Refining a minibinder against a DUF1579 domain-containing protein

The starting design is a 68-residue minibinder with two helices followed by a loop, and it has no reliably defined position on its target, a DUF1579 domain-containing protein from Opitutaceae.

Target sequence: MTTATSHENSDRAPCADMPSESPGQEHEWLQQFVGEWDLELEIDCGPGRSPMKSRGHERARIFGGFWLESEGRNEDFPYVCRLMLGYDRRQRCYVGTWMDSMSSHLWHYRGTVDATGRILTLETEGPFPPGPDGGLSKFREVTEFKSKDHRVFTSSRWNERGEWQQMVRIDFRRRASA

Starting design: DEDEEKENKMIDKLQSIIKFLIRLKRELKKEGDEEGAEEVEKELMENLKLFLWFSFRDSGFFPLPEQN

The predicted pose of the binder on its target:
């Protein structure tokens, strides 16, 4: 029994040492976003002013079990965007990215779902808009599921007065089967 | 206050222009004028960028038009 030879390294399996993980409850929670959605967008134009309205469409699916991937577009002007959202089990938070056709900035999200399981709060930072000192602006984006076929999204910026100022509201309504 | 009033008037004008351009694009597409619709789309994007700039200038939500 002298088989302690150390020469069997020619065909090492590439994934033999990688940890294995399966999607859990937090990844399954993302299933609520799956499908096709009609968007009604309202951009806040300031006090005493009607919001600017437009319409959009989003298609979302689960990618690889762990990730929500969505693709959105505006129906009134040439705008596209993409979201990738997952749950990082080590950090115990939702994580993701957003990108769109208006800039080269990659937005990074971190966030949590509340105790009711209906409200996802994501936070991000970015240079658009820049602060007065040239720093990053802070954003808080909240999604609340009103039902399985209706969710409300808001995006707010932390302003110079130390207040969250809502800038966008989007109602997502699941598109009927086509 | 006077500066806010000027900004509000500009925002109102941009809003009206954007609504008009959306309608015009839809009309051109109905008539089969795809090249005209594409030109209107370019104008629509430029006015939208200006609208967002004036509406959220303290935020800088969108880049200035000359940055494109």
């Amino acid at each position: 029994m002298t088989t302690a030879t150390s020469h069997e390294n020619s065909d090492r399996a590439p994934c033999a040492d990688m940890p294995s993980e399966s999607p859990g409850q937090e990844h399954e929670w993302l299933q609520q976003f799956v499908g096709e959605w009609d968007l009604e967008l309202e951009i806040d134009c300031g006090p005493g002013r009607s919001p600017m309205k437009s319409r959009g469409h989003e298609r979302a699916r689960i990618f690889g079990g762990f990730w929500l991937e969505s693709e959105g577009r505006n129906e009134d002007f040439p705008y596209v965007c993409r979201l990738m959202l997952g749950y990082d089990r080590r950090q115990r938070c939702y994580v993701g990215t957003w990108m769109d056709s208006m800039s080269s900035h990659l937005w990074h999200y971190r966030g949590t779902v509340d105790a009711t399981g209906r409200i996802l709060t994501l936070e991000t930072e970015g240079p658009f808009p820049p602060g007065p000192d040239g720093g990053l602006s802070k954003f808080r984006e909240v999604t609340e599921f009103k039902s399985k076929d209706h969710r409300v999204f808001t995006s707010s910026r932390w302003n110079e007065r130390g207040e969250w100022q809502q800038m966008v509201r989007i109602d997502f309504r699941r598109r009927a089967s086509a | 206050d006077e500066d806010e009033e000027k900004e509000n008037k500009m925002i109102d004008k941009l809003q009206s222009i954007i609504k008009f351009l959306i309608r015009l694009k839809r009309e051109l597409k109905k008539e089969g004028d795809e090249e005209g619709a594409e030109e209107v789309e370019k104008e629509l994007m430029e006015n939208l960028k200006l609208f967002l700039w004036f509406s959220f200038r303290d935020s800088g939500f969108f880049p200035l038009p000359e940055q494109n």

Every structure and binding outcome here is a prediction from modeling, and none is measured. Each candidate is built from the template, meaning the best design so far, and is compared with it.

1. According to the prediction, F61M/F62W binds the target about as well as the template. Adjacent phenylalanines in the binder's loop become a flexible methionine and a larger tryptophan. The loop stays hydrophobic, and the binder's placement stays too uncertain to assign contacts. The starting design remains the template.

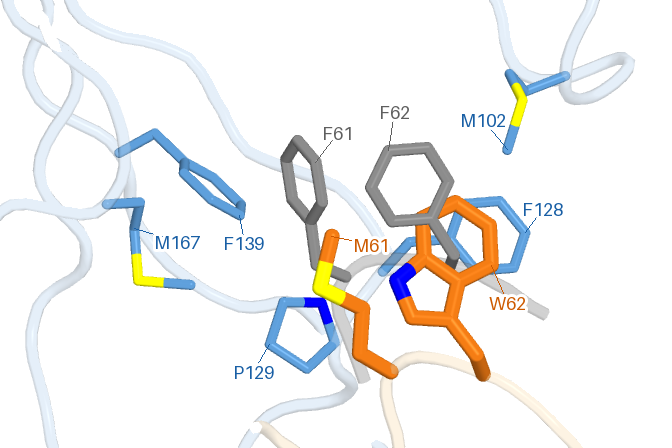
F61M/F62W is shown with old side chains in gray, new ones in orange, and target Met102, Phe128, Pro129, Phe139 and Met167 in blue. Here and below, any dashes link polar atoms that lie close in one sampled model; only those that persist from model to model count as bonds in the text.

2. The interaction made by K49R/F56Y keeps roughly the template's predicted strength. Both substitutions in the binder's helix 2 are conservative: one preserves a positive charge, and the other adds a hydroxyl to an aromatic ring. No dependable binding arrangement emerges, and neither is kept.

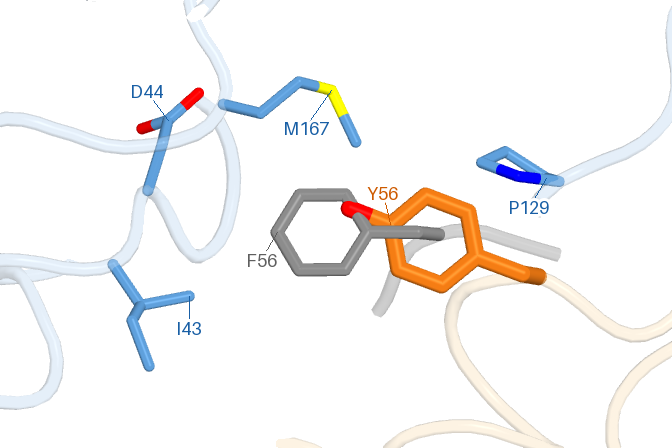
F56Y is shown with target Ile43, Asp44, Pro129 and Met167.

3. With R26I/F56L, modeled engagement of the target persists essentially unchanged. Helix 1 trades a charge for a branched hydrophobic side chain, and helix 2 trades a ring for a smaller leucine. The binder still has no clear position, so the template stands.

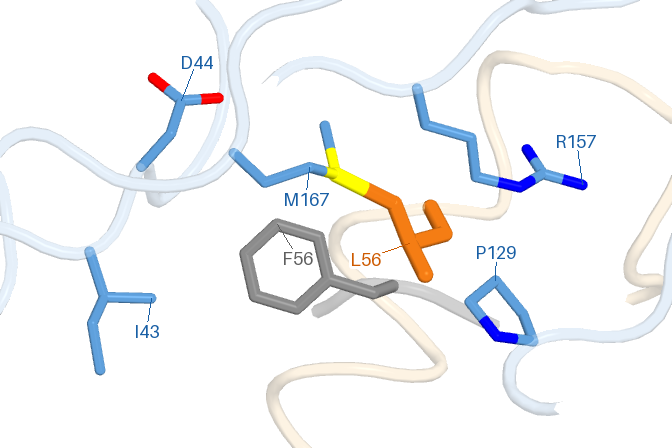
F56L is shown with target Ile43, Asp44, Pro129, Arg157 and Met167.

4. K25R moves predicted binding upward. The binder now takes a well-defined position, with Arg25 in helix 1 hydrogen bonding to the backbone of target Glu75. Lysine is also positive, so the benefit probably comes from arginine's longer reach and its guanidinium group, a good hydrogen bond donor for the carbonyls of a loop. This candidate becomes the template.

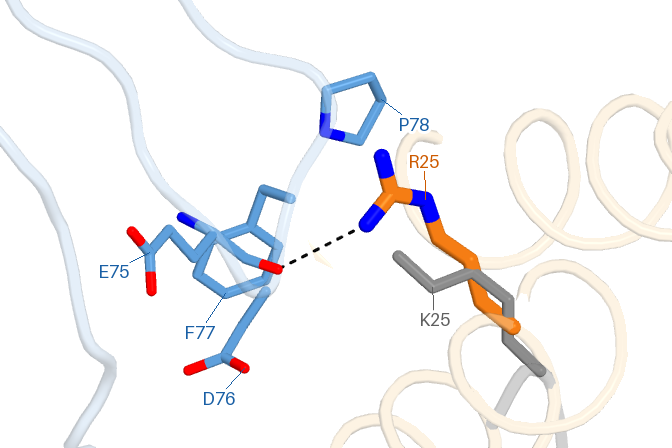
K25R is shown with target Glu75, Asp76, Phe77 and Pro78.

5. M45V/G60Y is predicted to bind worse than the template. Met45 in the binder's helix 2 rests against target Phe77, Pro78 and Met102, while Gly60 in its loop makes no lasting contact. With the substitutions, the placement becomes uncertain again. Valine may be too short for that hydrophobic patch, or tyrosine too bulky for the loop, but their effects cannot be separated. Both are dropped.

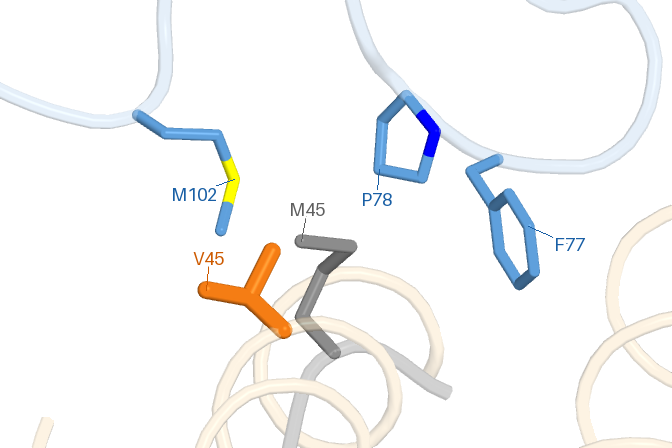
M45V is shown with target Phe77, Pro78 and Met102.

6. The modeled interaction of R25Y/F62V loses a great deal of strength against the template. Binder Arg25 bonds to the backbone of target Glu75, and binder Phe62 lies against target Phe128 and Pro130. Without them, the candidate has no reliable placement. Losing the arginine that first settled the binder is a plausible cause, though the smaller loop residue could contribute. The template is retained.

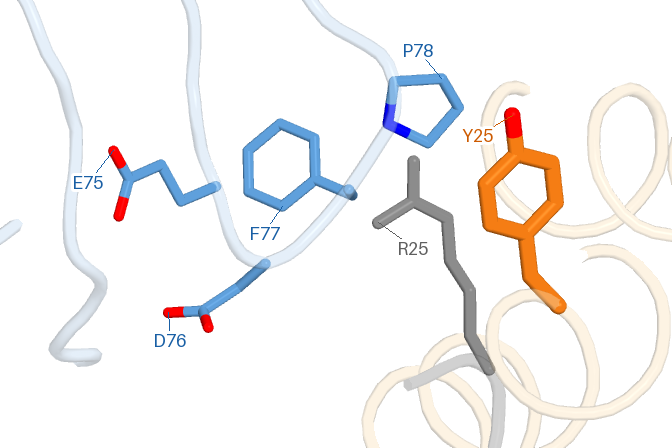
R25Y is shown with target Glu75, Asp76, Phe77 and Pro78.

7. With K19Y/F51L, predicted engagement intensifies. In the binder's helix 1, Lys19 has no steady partner, whereas Tyr19 packs against Met52 and hydrogen bonds to the backbone of Lys53, both in a target strand. In helix 2, Leu51 keeps the phenylalanine's contacts with target Cys45 and Met52. Binder Gln15, Ser55 and Phe56 gain packing against target Met52, Cys45 and Gln165, respectively, while binder Leu52 leaves target Ile43 and Phe56 leaves target Pro129. The tyrosine's contacts suggest an explanation, but the smaller leucine may also help the helices settle. Both are carried forward.

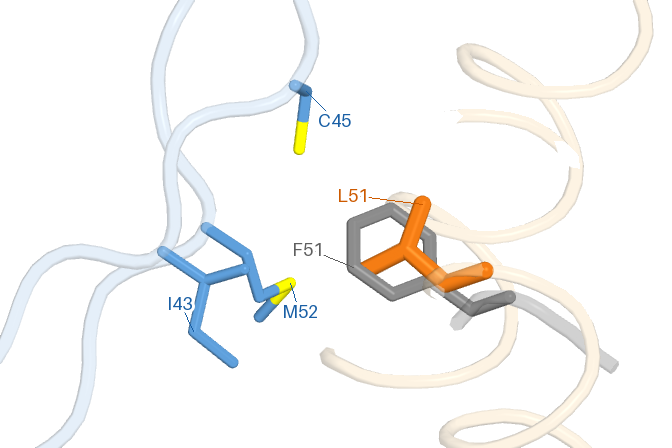
F51L is shown with target Ile43, Cys45 and Met52.

8. E41Q/F61L sends predicted binding sharply downward. Phe61 in the binder's loop lies across target Pro130, Gly131, Pro132, Arg157 and Glu160, whereas Leu61 finds no stable contact. Binder Leu52 also loses target Phe128. A flat ring probably suits this proline-rich surface better than leucine does. However, Gln41 in helix 2 removes a charge, even though it still touches target Pro78, so either substitution could matter. Neither is kept.

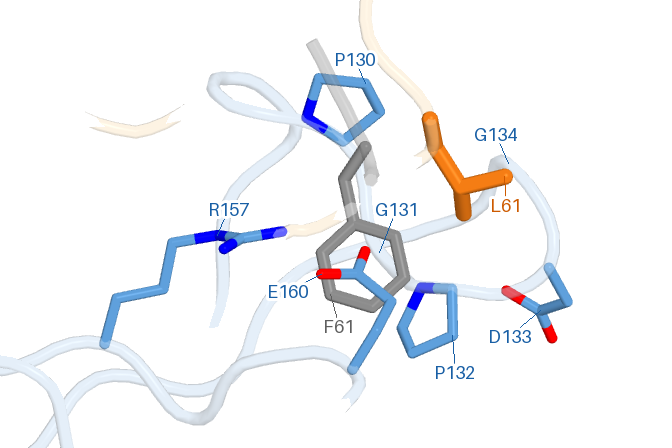
F61L is shown with target Pro130 through Gly134, Arg157 and Glu160.

9. I11D/F56L is predicted to bind far worse than the template. In the binder's helix 1, Asp11 retains isoleucine's contact with target Arg49 and adds a salt bridge to it. Binder Leu56 keeps target Met167 but exchanges Gln165 for Pro129. Elsewhere, binder Asp58 pairs with Arg49 and Ser55 bonds to the backbone of target Gly46, while binder Asn8 loses its hydrogen bond to Arg49 and Ile18 loses target Phe77. The new polar contacts may fail to repay poorer hydrophobic packing, since charged groups must shed water to pair. The template stays.

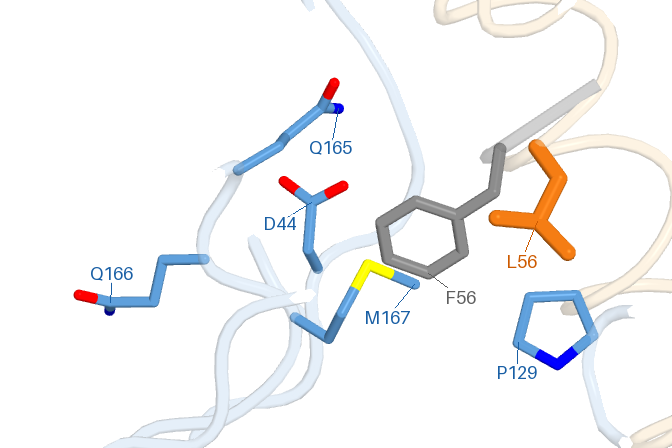
F56L is shown with target Asp44, Pro129, Gln165, Gln166 and Met167.

10. The interaction made by E41L is computed to be much weaker than the template's. Leucine in helix 2 touches target Pro78, as glutamate does, but binder Met45 loses target Pro78 and Met102, and binder Ile18 loses target Phe77. Contacts appear elsewhere: binder Glu7 forms a salt bridge with target Arg49, Ser55 bonds to the backbone of target Cys45, and Phe61 meets target Pro129. Leucine seems to shift the binder on the hydrophobic patch, although its own contact does not reveal why. Glu41 is retained.

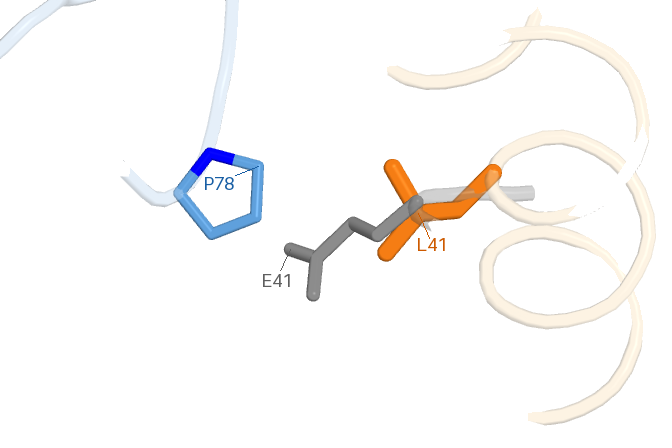
E41L is shown with target Pro78.

11. With E4L/N8Q, expected engagement holds about steady. Position 4 in the binder's helix 1 has no persistent contact as either glutamate or leucine. Binder Gln8 preserves asparagine's hydrogen bond to target Arg49 and adds packing against it, to no evident benefit. The template is unchanged.

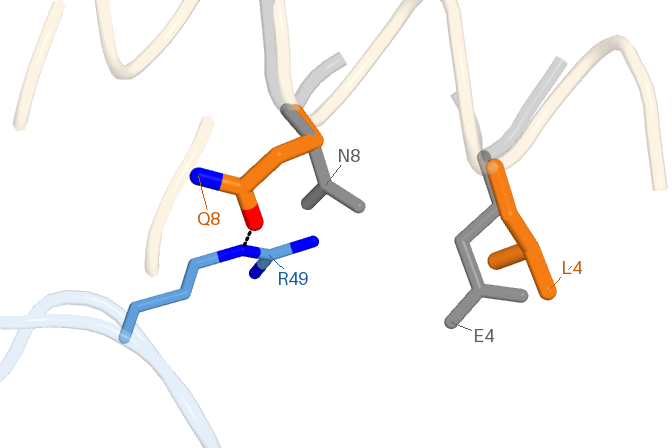
E4L/N8Q is shown with target Arg49.

12. For K49I/G60A, the direction of predicted binding is upward. Lys49 in the binder's helix 2 lacks a steady contact, but Ile49 puts a hydrophobic side chain against target Phe128. In the binder's loop, Gly60 only grazes target Glu160, whereas Ala60 hydrogen bonds to it through its own backbone. Binder Gln15, Ile22 and Trp53 also gain packing against target Cys45, Phe77 and Phe128, respectively. Better burial of Phe128 and a less flexible loop could both contribute. The pair enters the template.

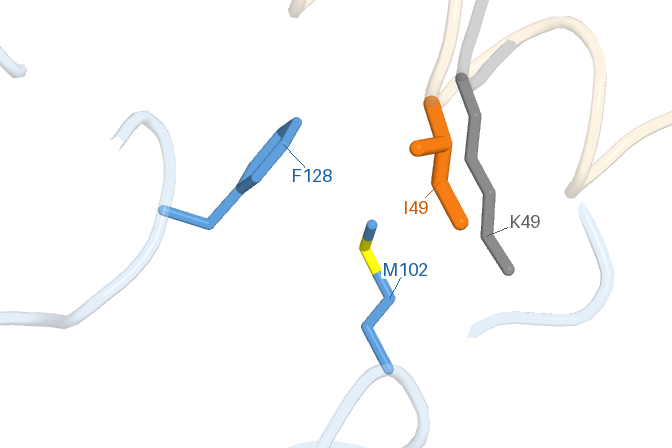
K49I is shown with target Met102 and Phe128.

13. According to the prediction, Q15K binds much like the template. Lysine in helix 1 reproduces glutamine's packing against target Cys45 and Met52 and its bond to the backbone of target Ser50, and adds a bond to that serine's side chain. Binder Ser55 gains a bond to the Cys45 backbone, and binder Phe56 reaches target Gln166. Either long, polar-tipped side chain appears adequate, and Gln15 stays.

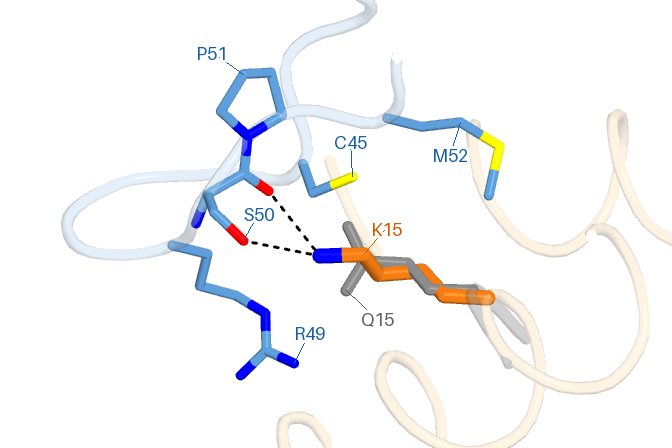
Q15K is shown with target Cys45 and Arg49 through Met52.

14. The modeled interaction of F62E keeps about the template's strength. Phe62 in the binder's loop touches target Pro130, while Glu62 has no regular partner, so that contact looks dispensable. This points toward R25Y as the cause of the loss in candidate 6, although that comparison involves valine and an earlier template. F62E is not adopted.

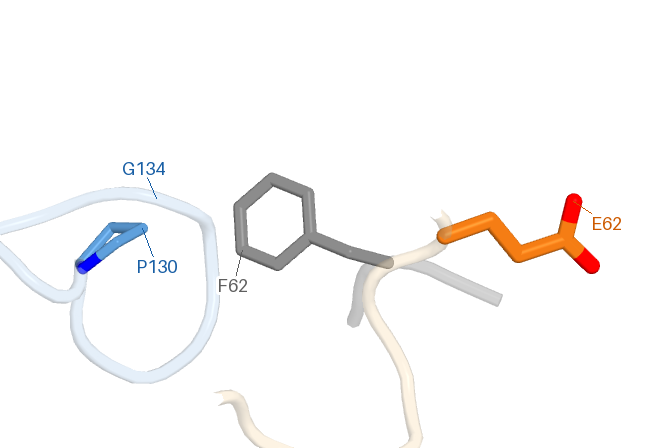
F62E is shown with target Pro130 and Gly134.

15. With E5K, predicted engagement remains much the same. Neither side chain maintains contact with the target from this position early in helix 1, which probably explains why reversing the charge matters so little. The template stands.

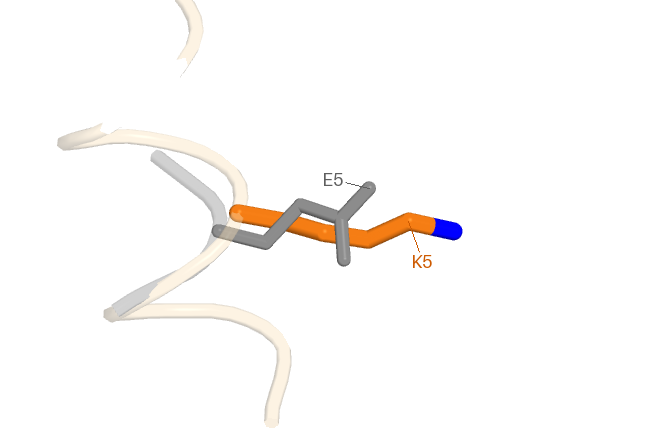
E5K is shown with no target residue close enough to draw.

The best design overall is candidate 12, which carries K19Y/K25R/K49I/F51L/G60A. It has a confidently modeled interface and is predicted to bind far better than the start.

Final design: DEDEEKENKMIDKLQSIIYFLIRLRRELKKEGDEEGAEEVEKELMENLILLLWFSFRDSAFFPLPEQN

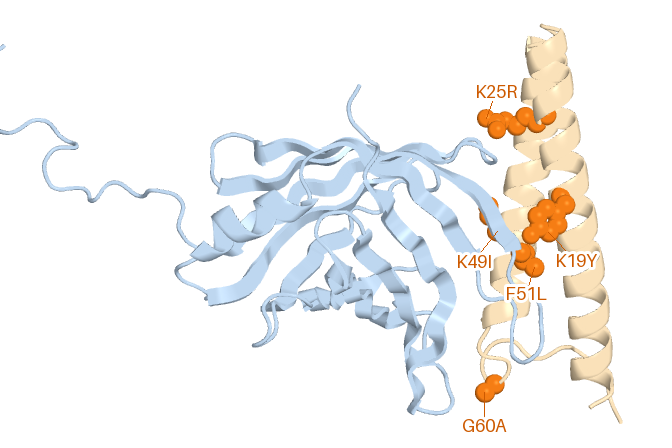
The final complex is shown with the target in pale blue, the binder in pale orange, and side chains that differ from the start as orange spheres.

For this target, the predictions favor a broad hydrophobic face on the binder's helices. Binder Ile18, Ile22, Leu44, Met45 and Leu48 gather around target Phe77. Binder Tyr19 and Leu51 cover target Met52, while binder Ile49, Leu52 and Trp53 meet target Phe128. The binder's aromatic Phe56 and Phe61 extend the face to target Met167 and Pro132, respectively. Support for these individual side chains comes from modeled contacts and paired substitutions, so their separate contributions remain uncertain.

Around that face, the predictions favor hydrogen bonds to the target's backbone. The clearest preference is arginine at binder position 25, reaching target Glu75 and Asp76. Tyrosine at 19 and glutamine or lysine at 15 make similar bonds. Binder Asp12, Arg26 and Asp58 complement the charges of target Arg49, Asp76 and Arg157, respectively, and a small alanine at binder position 60 is compatible with a backbone bond to target Glu160.

The predictions argue for keeping binder Glu41, avoiding leucine there, and avoiding the pairs M45V/G60Y, R25Y/F62V, E41Q/F61L and I11D/F56L. Binder positions 4, 5, 8 and 62 appear more forgiving. They also favor preserving the packing around target Phe77 over adding a salt bridge to target Arg49, since candidates that make this trade are expected to bind far worse.